Nanobody substitutions against a cyclic nucleotide-binding domain

The target is a cyclic nucleotide-binding domain-containing protein from Nitrospinaceae, and the sequence shown may be just one domain of it.

Target sequence: MTGIQYMKKGQVVFREGSQSDFAFIIEDGQIEVSRKRMDGNVEVLDILGKNEIFGELGMIDGGPRSATATALENSKVTLISRDDLNTMAQKDPKAWFPIVKAMSARLRRSTKREKKMIRHGSLRRSK

The site lies mostly near the target's N-terminus. Strands contribute Thr2 through Met7, Phe22, Phe24 and Leu79, while loops supply Met1, Lys8, Gln11 through Arg15, Gly17 through Gln19, and Asp21.

The binder is a 113-residue nanobody, numbered sequentially along the chain rather than by an antibody convention.

Starting sequence: DVQLVESGGGLVQPGGSLRLSCAASESISDTDIFAWYRQGPGEQRELVAVILSLDITNYADSVKGRFTISRDNAKNMVYLLMSNLRPEDTAVYYCNRDDYGPWGQGTQVTVSS

All structures and binding outcomes here are computed, and none has experimental support. Each variant is made from the best design so far, called the parent sequence. The starting nanobody has no reliably modelled position on the target.

1. S29Y and T31E put an aromatic ring and a negative charge into CDR1, replacing small hydroxyl residues with no assignable contacts. Predicted binding drops. The variant also lacks a dependable pose, so there is no structural explanation, and the parent sequence stays.

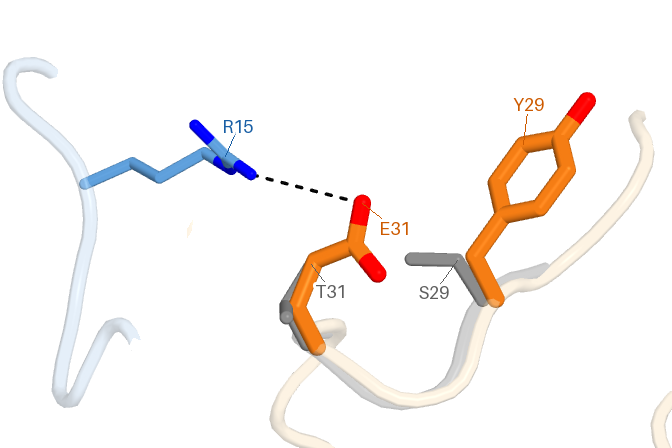
S29Y and T31E with target Arg15, the old binder laid onto the new pose; close-ups show old side chains in gray, new ones in orange and target residues in blue. Only one of the repeated predictions is pictured each time, with dashes for its possible hydrogen bonds; the text follows the consensus of the predictions, so the two can differ.

2. S53A removes the hydroxyl from CDR2 Ser53, whose partners are unknown at this stage. Under this variant, interaction with the target is predicted to be disfavoured. Alanine cannot hydrogen-bond through its side chain, but without a trustworthy complex we cannot say whether that is the cause.

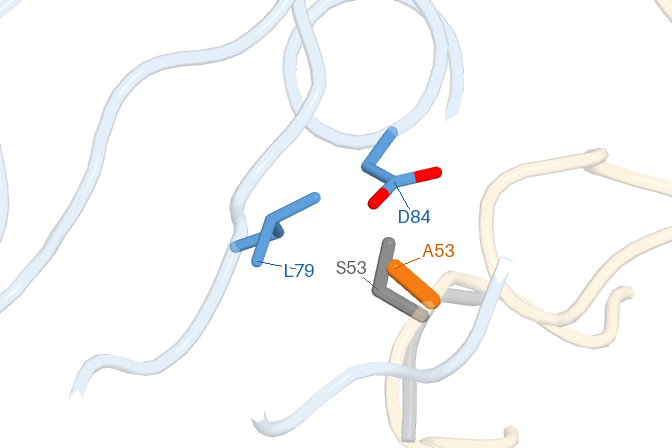
S53A with target Leu79 and Asp84, the old binder laid onto the new pose.

3. S53G and Y100E strip the same serine of its side chain and exchange a CDR3 aromatic for an acid; neither old residue has defined contacts. The modelled complex is likely looser than the parent's. Its placement remains uncertain, and the two effects cannot be separated.

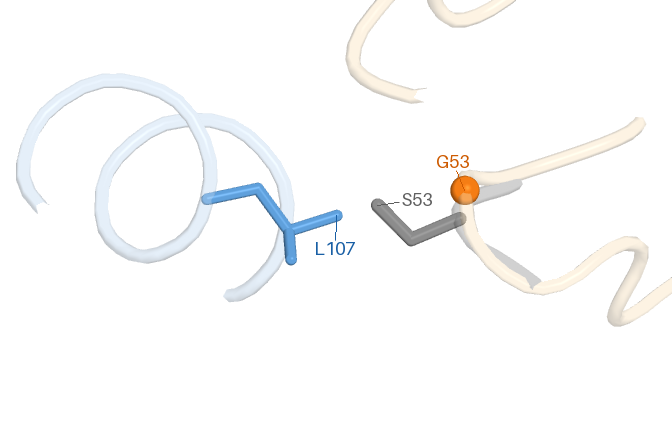
S53G with target Leu107, the old binder laid onto the new pose.

4. T31N and L52I introduce an amide in CDR1 and move a side-chain branch closer to the backbone in CDR2, again with no known contacts to lose. The predicted affinity trails that of the parent sequence. No convincing pose emerges, so neither substitution can be singled out.

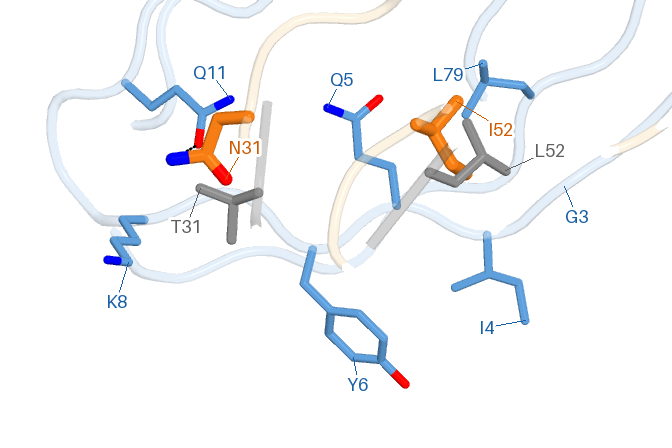
T31N and L52I with target Gly3 through Tyr6, Lys8, Gln11 and Leu79.

5. V50S makes a hydrophobic CDR2 position small and polar; Val50 has no established partner in the parent. The result is a predicted loss in affinity. Serine offers less nonpolar surface, although the unresolved binding mode leaves that explanation speculative.

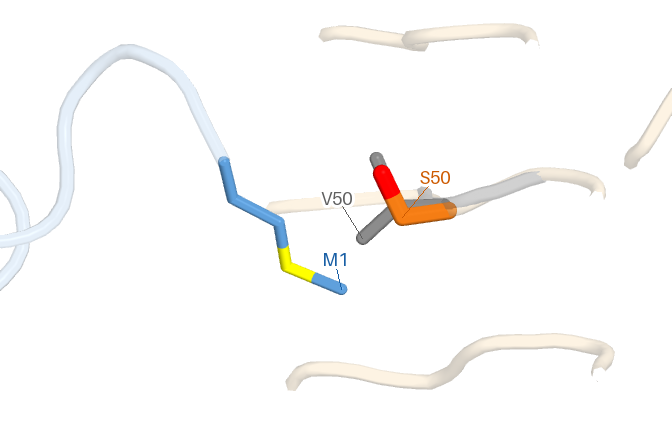
V50S with target Met1, the old binder laid onto the new pose.

6. I33F and S53H add rings to CDR1 and CDR2, at positions with no defined contacts. Binding falls, according to the model. The nanobody is still not reliably docked, so we cannot tell whether either ring is too bulky.

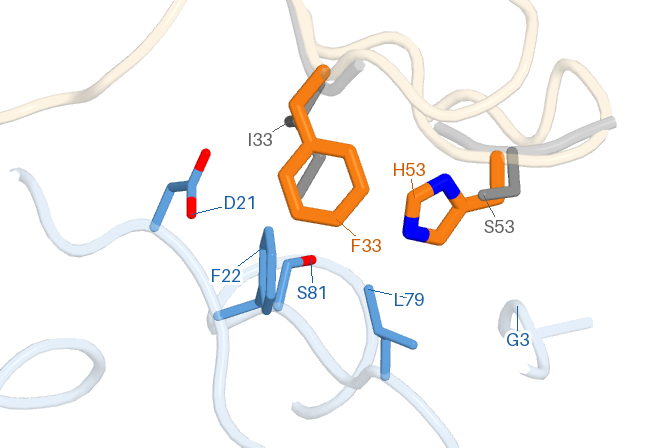
I33F and S53H with target Gly3, Asp21, Phe22, Leu79 and Ser81, the old binder laid onto the new pose.

7. T31S keeps the hydroxyl of CDR1 Thr31, whose surroundings are undetermined, and removes its methyl group. The interaction is predicted to be less favourable. There are no dependable contacts to explain why, and the starting sequence remains the parent.

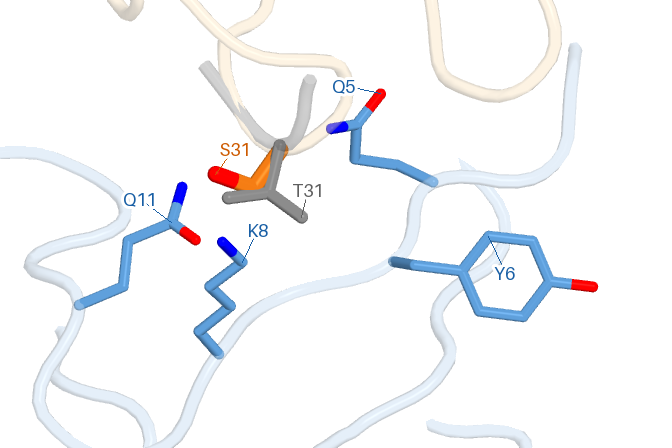
T31S with target Gln5, Tyr6, Lys8 and Gln11.

8. T31N returns, now with G101T in CDR3; neither old residue has assignable contacts. The modelled complex is likely tighter than the parent's, and both substitutions carry forward. A credible pose appears. Binder Asn31 hydrogen-bonds through its backbone to target Gln5 and Gln11, reaches the backbone of Tyr6 with its side chain, and rests against Lys8. Binder Thr101 just grazes target Gly17, Ser18 and Gln19. The amide plausibly suits the exposed strand backbone, but T31N gave no gain alongside L52I in variant 4, so the credit belongs to the pair.

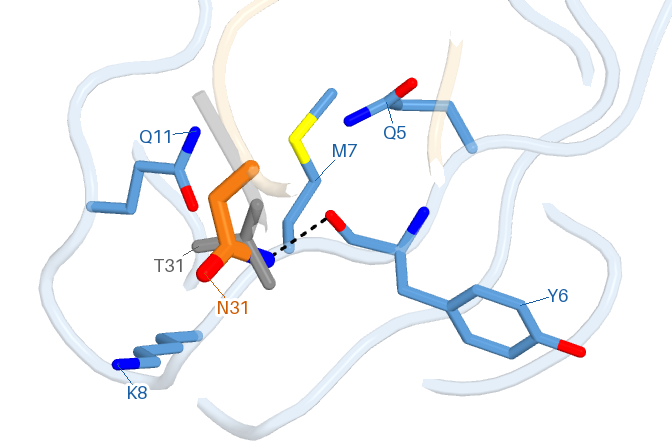
T31N with target Gln5, Tyr6, Met7, Lys8 and Gln11.

9. N58G and D98G remove two side chains. CDR2 Asn58 packs against target Met1 and hydrogen-bonds to the Thr2 backbone. CDR3 Asp98 lies against target Phe22 and forms a salt bridge with Arg65, though it also sits near the like-charged Asp21. Predicted affinity falls far below the parent's, and the pose is no longer reliable. Lost contacts and added backbone flexibility probably outweigh any relief of repulsion, with each substitution's share unknown.

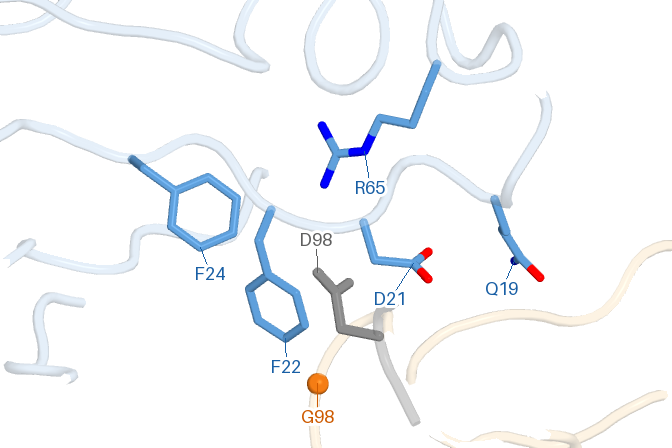
D98G with target Gln19, Asp21, Phe22, Phe24 and Arg65.

10. D99G removes the CDR3 carboxylate that forms a salt bridge with target Arg15. The model gives a large gain in affinity, and this becomes the parent sequence. Binder Gly99 makes a backbone-to-backbone hydrogen bond with Arg15, and its backbone also bonds to target Ser18. Meanwhile, framework Asp1 picks up a salt bridge with Arg15. Glycine probably lets CDR3 settle against this target loop while the arginine still finds an acidic partner.

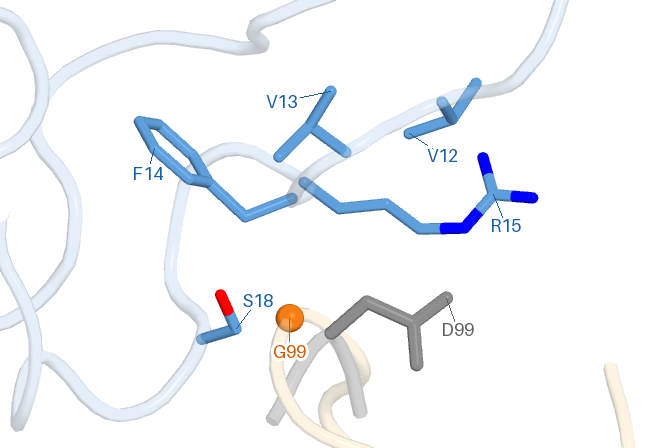
D99G with target Val12, Val13, Phe14, Arg15 and Ser18.

11. L54F enlarges a CDR2 residue that only brushes target Tyr6. Predicted binding drops sharply, and the parent is retained. The variant cannot be placed with confidence. Losing so marginal a leucine contact does not explain a fall of this size.

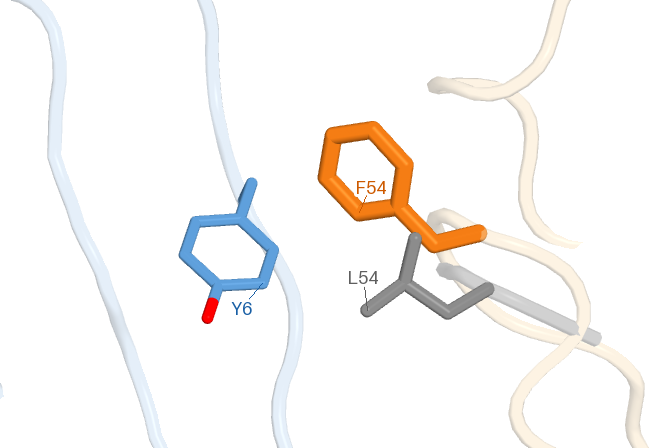
L54F with target Tyr6.

12. D32S and T101S shorten two side chains: CDR1 Asp32 lightly contacts target Gln5, and CDR3 Thr101 now packs against target Ser18. Interaction is predicted to be strongly disfavoured, and the defined pose disappears. The threonine methyl may matter for packing, or Asp32 may help shape its loop, but this pair cannot distinguish those possibilities.

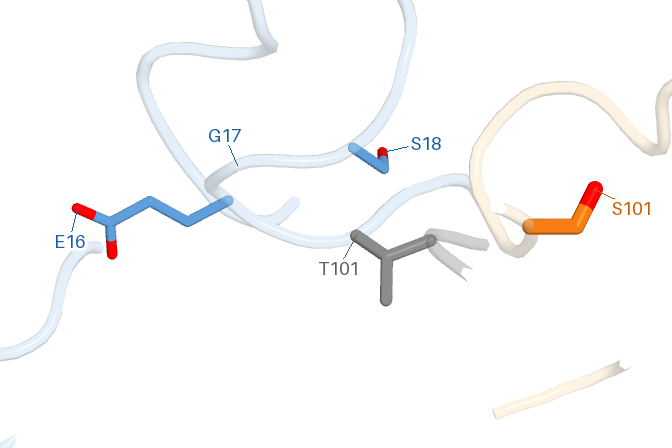
T101S with target Glu16, Gly17 and Ser18.

13. D32Q replaces that same aspartate, at the fringe of target Gln5, with a longer, neutral amide. The modelled complex is about as tight as the parent's, so Asp32 stays. Binder Gln32 skims target Gln5 and Gln11 without a substantial contact. The negative charge therefore seems dispensable here.

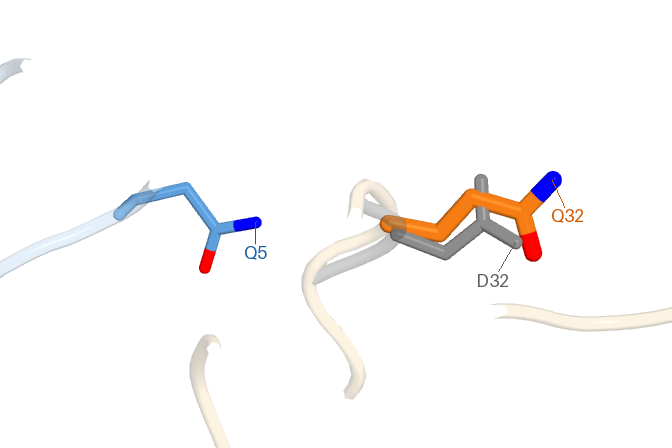
D32Q with target Gln5.

14. L54F is tried again, together with D98V. In the parent, binder Leu54 brushes target Tyr6 and binder Asp98 packs against target Phe22. Predicted affinity exceeds the parent's, and both substitutions carry forward. Phe54 now packs against Tyr6 and Val98 keeps the Phe22 contact, although binder Ile33 loses its packing with target Phe24. Since variant 11 differs only at position 98, valine is what rescues the Phe54 design. A small hydrophobe likely suits an aromatic surface beside acidic Asp21 better than a carboxylate does. Whether Phe54 adds anything is unknown, because D98V is not tested alone.

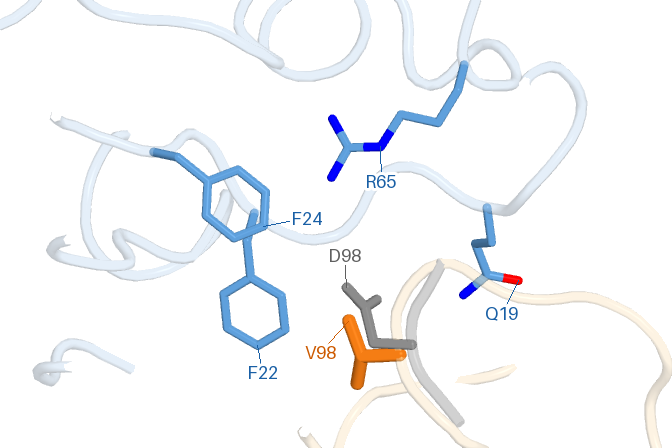
D98V with target Gln19, Phe22, Phe24 and Arg65.

15. L52V and S53R alter neighbouring CDR2 residues. Leu52 packs against target Gly3. Ser53 nestles against target Gln5 and Tyr6, bonding to Gln5 through both backbone and hydroxyl, and to the Tyr6 backbone through its hydroxyl. The result is a large predicted loss in affinity, with no dependable pose. Valine may fall short of Gly3, and arginine may be too long for the serine's niche; either could contribute.

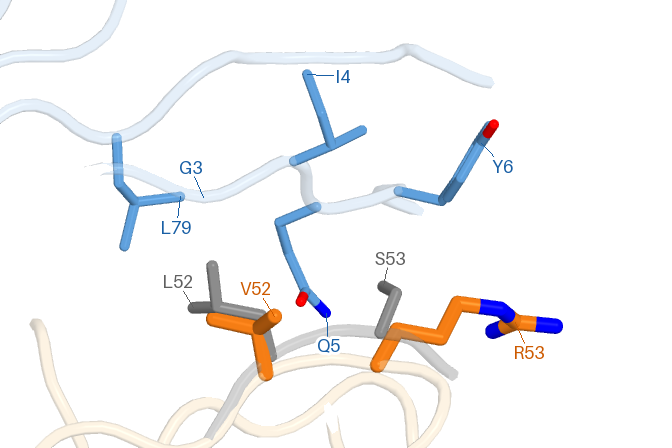
L52V and S53R with target Gly3, Ile4, Gln5, Tyr6 and Leu79.

16. G99D restores the original aspartate where the glycine backbone bonds to target Arg15 and Ser18. Predicted binding drops, and Gly99 is kept. Asp99 retains the backbone bond to Arg15 and regains its salt bridge, but loses the Ser18 bond. Elsewhere in the binder, Asp1 loses Arg15, Tyr100 loses its hydrogen bond to the target Val12 backbone, and Thr101 no longer packs against Ser18. As variant 10 suggests, this salt bridge seems to cost the surrounding loop its fit.

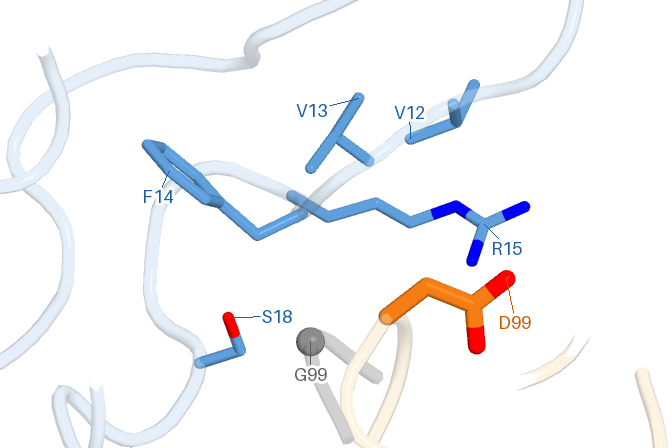
G99D with target Val12, Val13, Phe14, Arg15 and Ser18.

17. S53F alone replaces the serine that hydrogen-bonds to target Gln5 and the Tyr6 backbone. Interaction is predicted to be strongly disfavoured, and the parent stands. Phe53 still packs against both residues and keeps its backbone bond to Gln5, but the hydroxyl's bonds are gone, and binder Phe54 loses contact with Tyr6. Packing apparently cannot replace a small polar group here, consistent with the predicted losses in every other variant that changes Ser53.

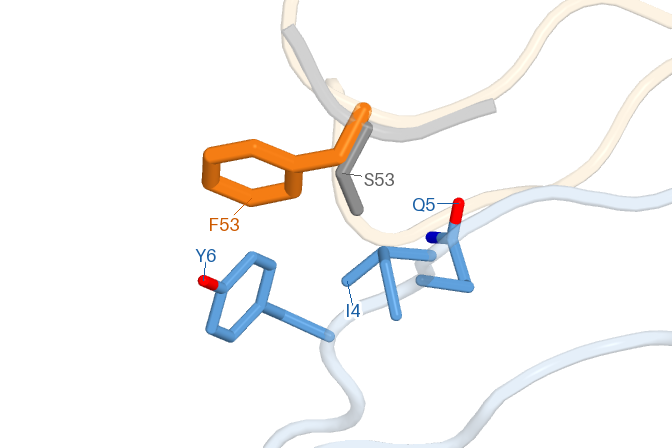
S53F with target Ile4, Gln5 and Tyr6.

The best design is variant 14, carrying T31N, L54F, D98V, D99G and G101T. Its interface is modelled with confidence, and its predicted binding is far better than that of the starting nanobody.

Final sequence: DVQLVESGGGLVQPGGSLRLSCAASESISDNDIFAWYRQGPGEQRELVAVILSFDITNYADSVKGRFTISRDNAKNMVYLLMSNLRPEDTAVYYCNRVGYTPWGQGTQVTVSS

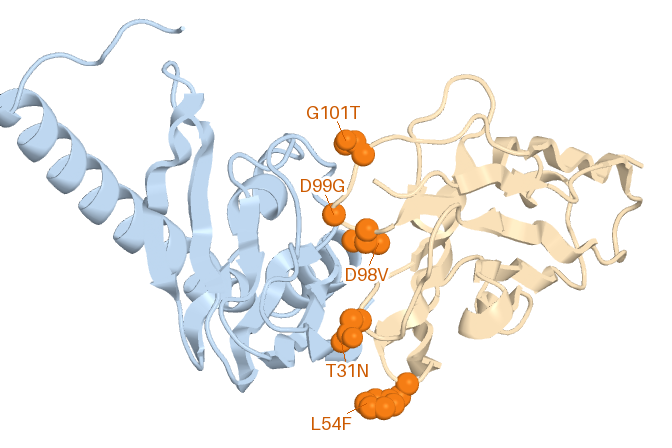
The whole final complex, with the target pale blue, the binder pale orange and side chains that differ from the start as orange spheres.

The predictions favour small polar residues along the target's Gln5–Tyr6 strand. Binder Asn31 and Ser53 both reach the Tyr6 backbone, while Ile33, Leu52 and Phe54 provide packing along the strand. Around target Met1 and Phe22, they favour a largely nonpolar surface made of binder Leu47, Val50 and Val98, with Asn58 bonding to the Thr2 backbone and framework Tyr37 bonding to Asp21.

Against the target loop from Val12 to Gln19, the preferred arrangement is glycine at binder position 99, followed by Tyr100 and Thr101. Framework Asp1 pairs with target Arg15, and Trp103 packs against Gln19. Binder position 32 accepts glutamine as readily as aspartate.

The predictions argue against bulk or loss of the hydroxyl at binder position 53, against aspartate at 99 despite its salt bridge, and against Phe54 while Asp98 remains. Removing the side chains at 58 and 98 together is also disfavoured. Overall, the modelled interface rewards close backbone hydrogen bonding supported by compact hydrophobic packing.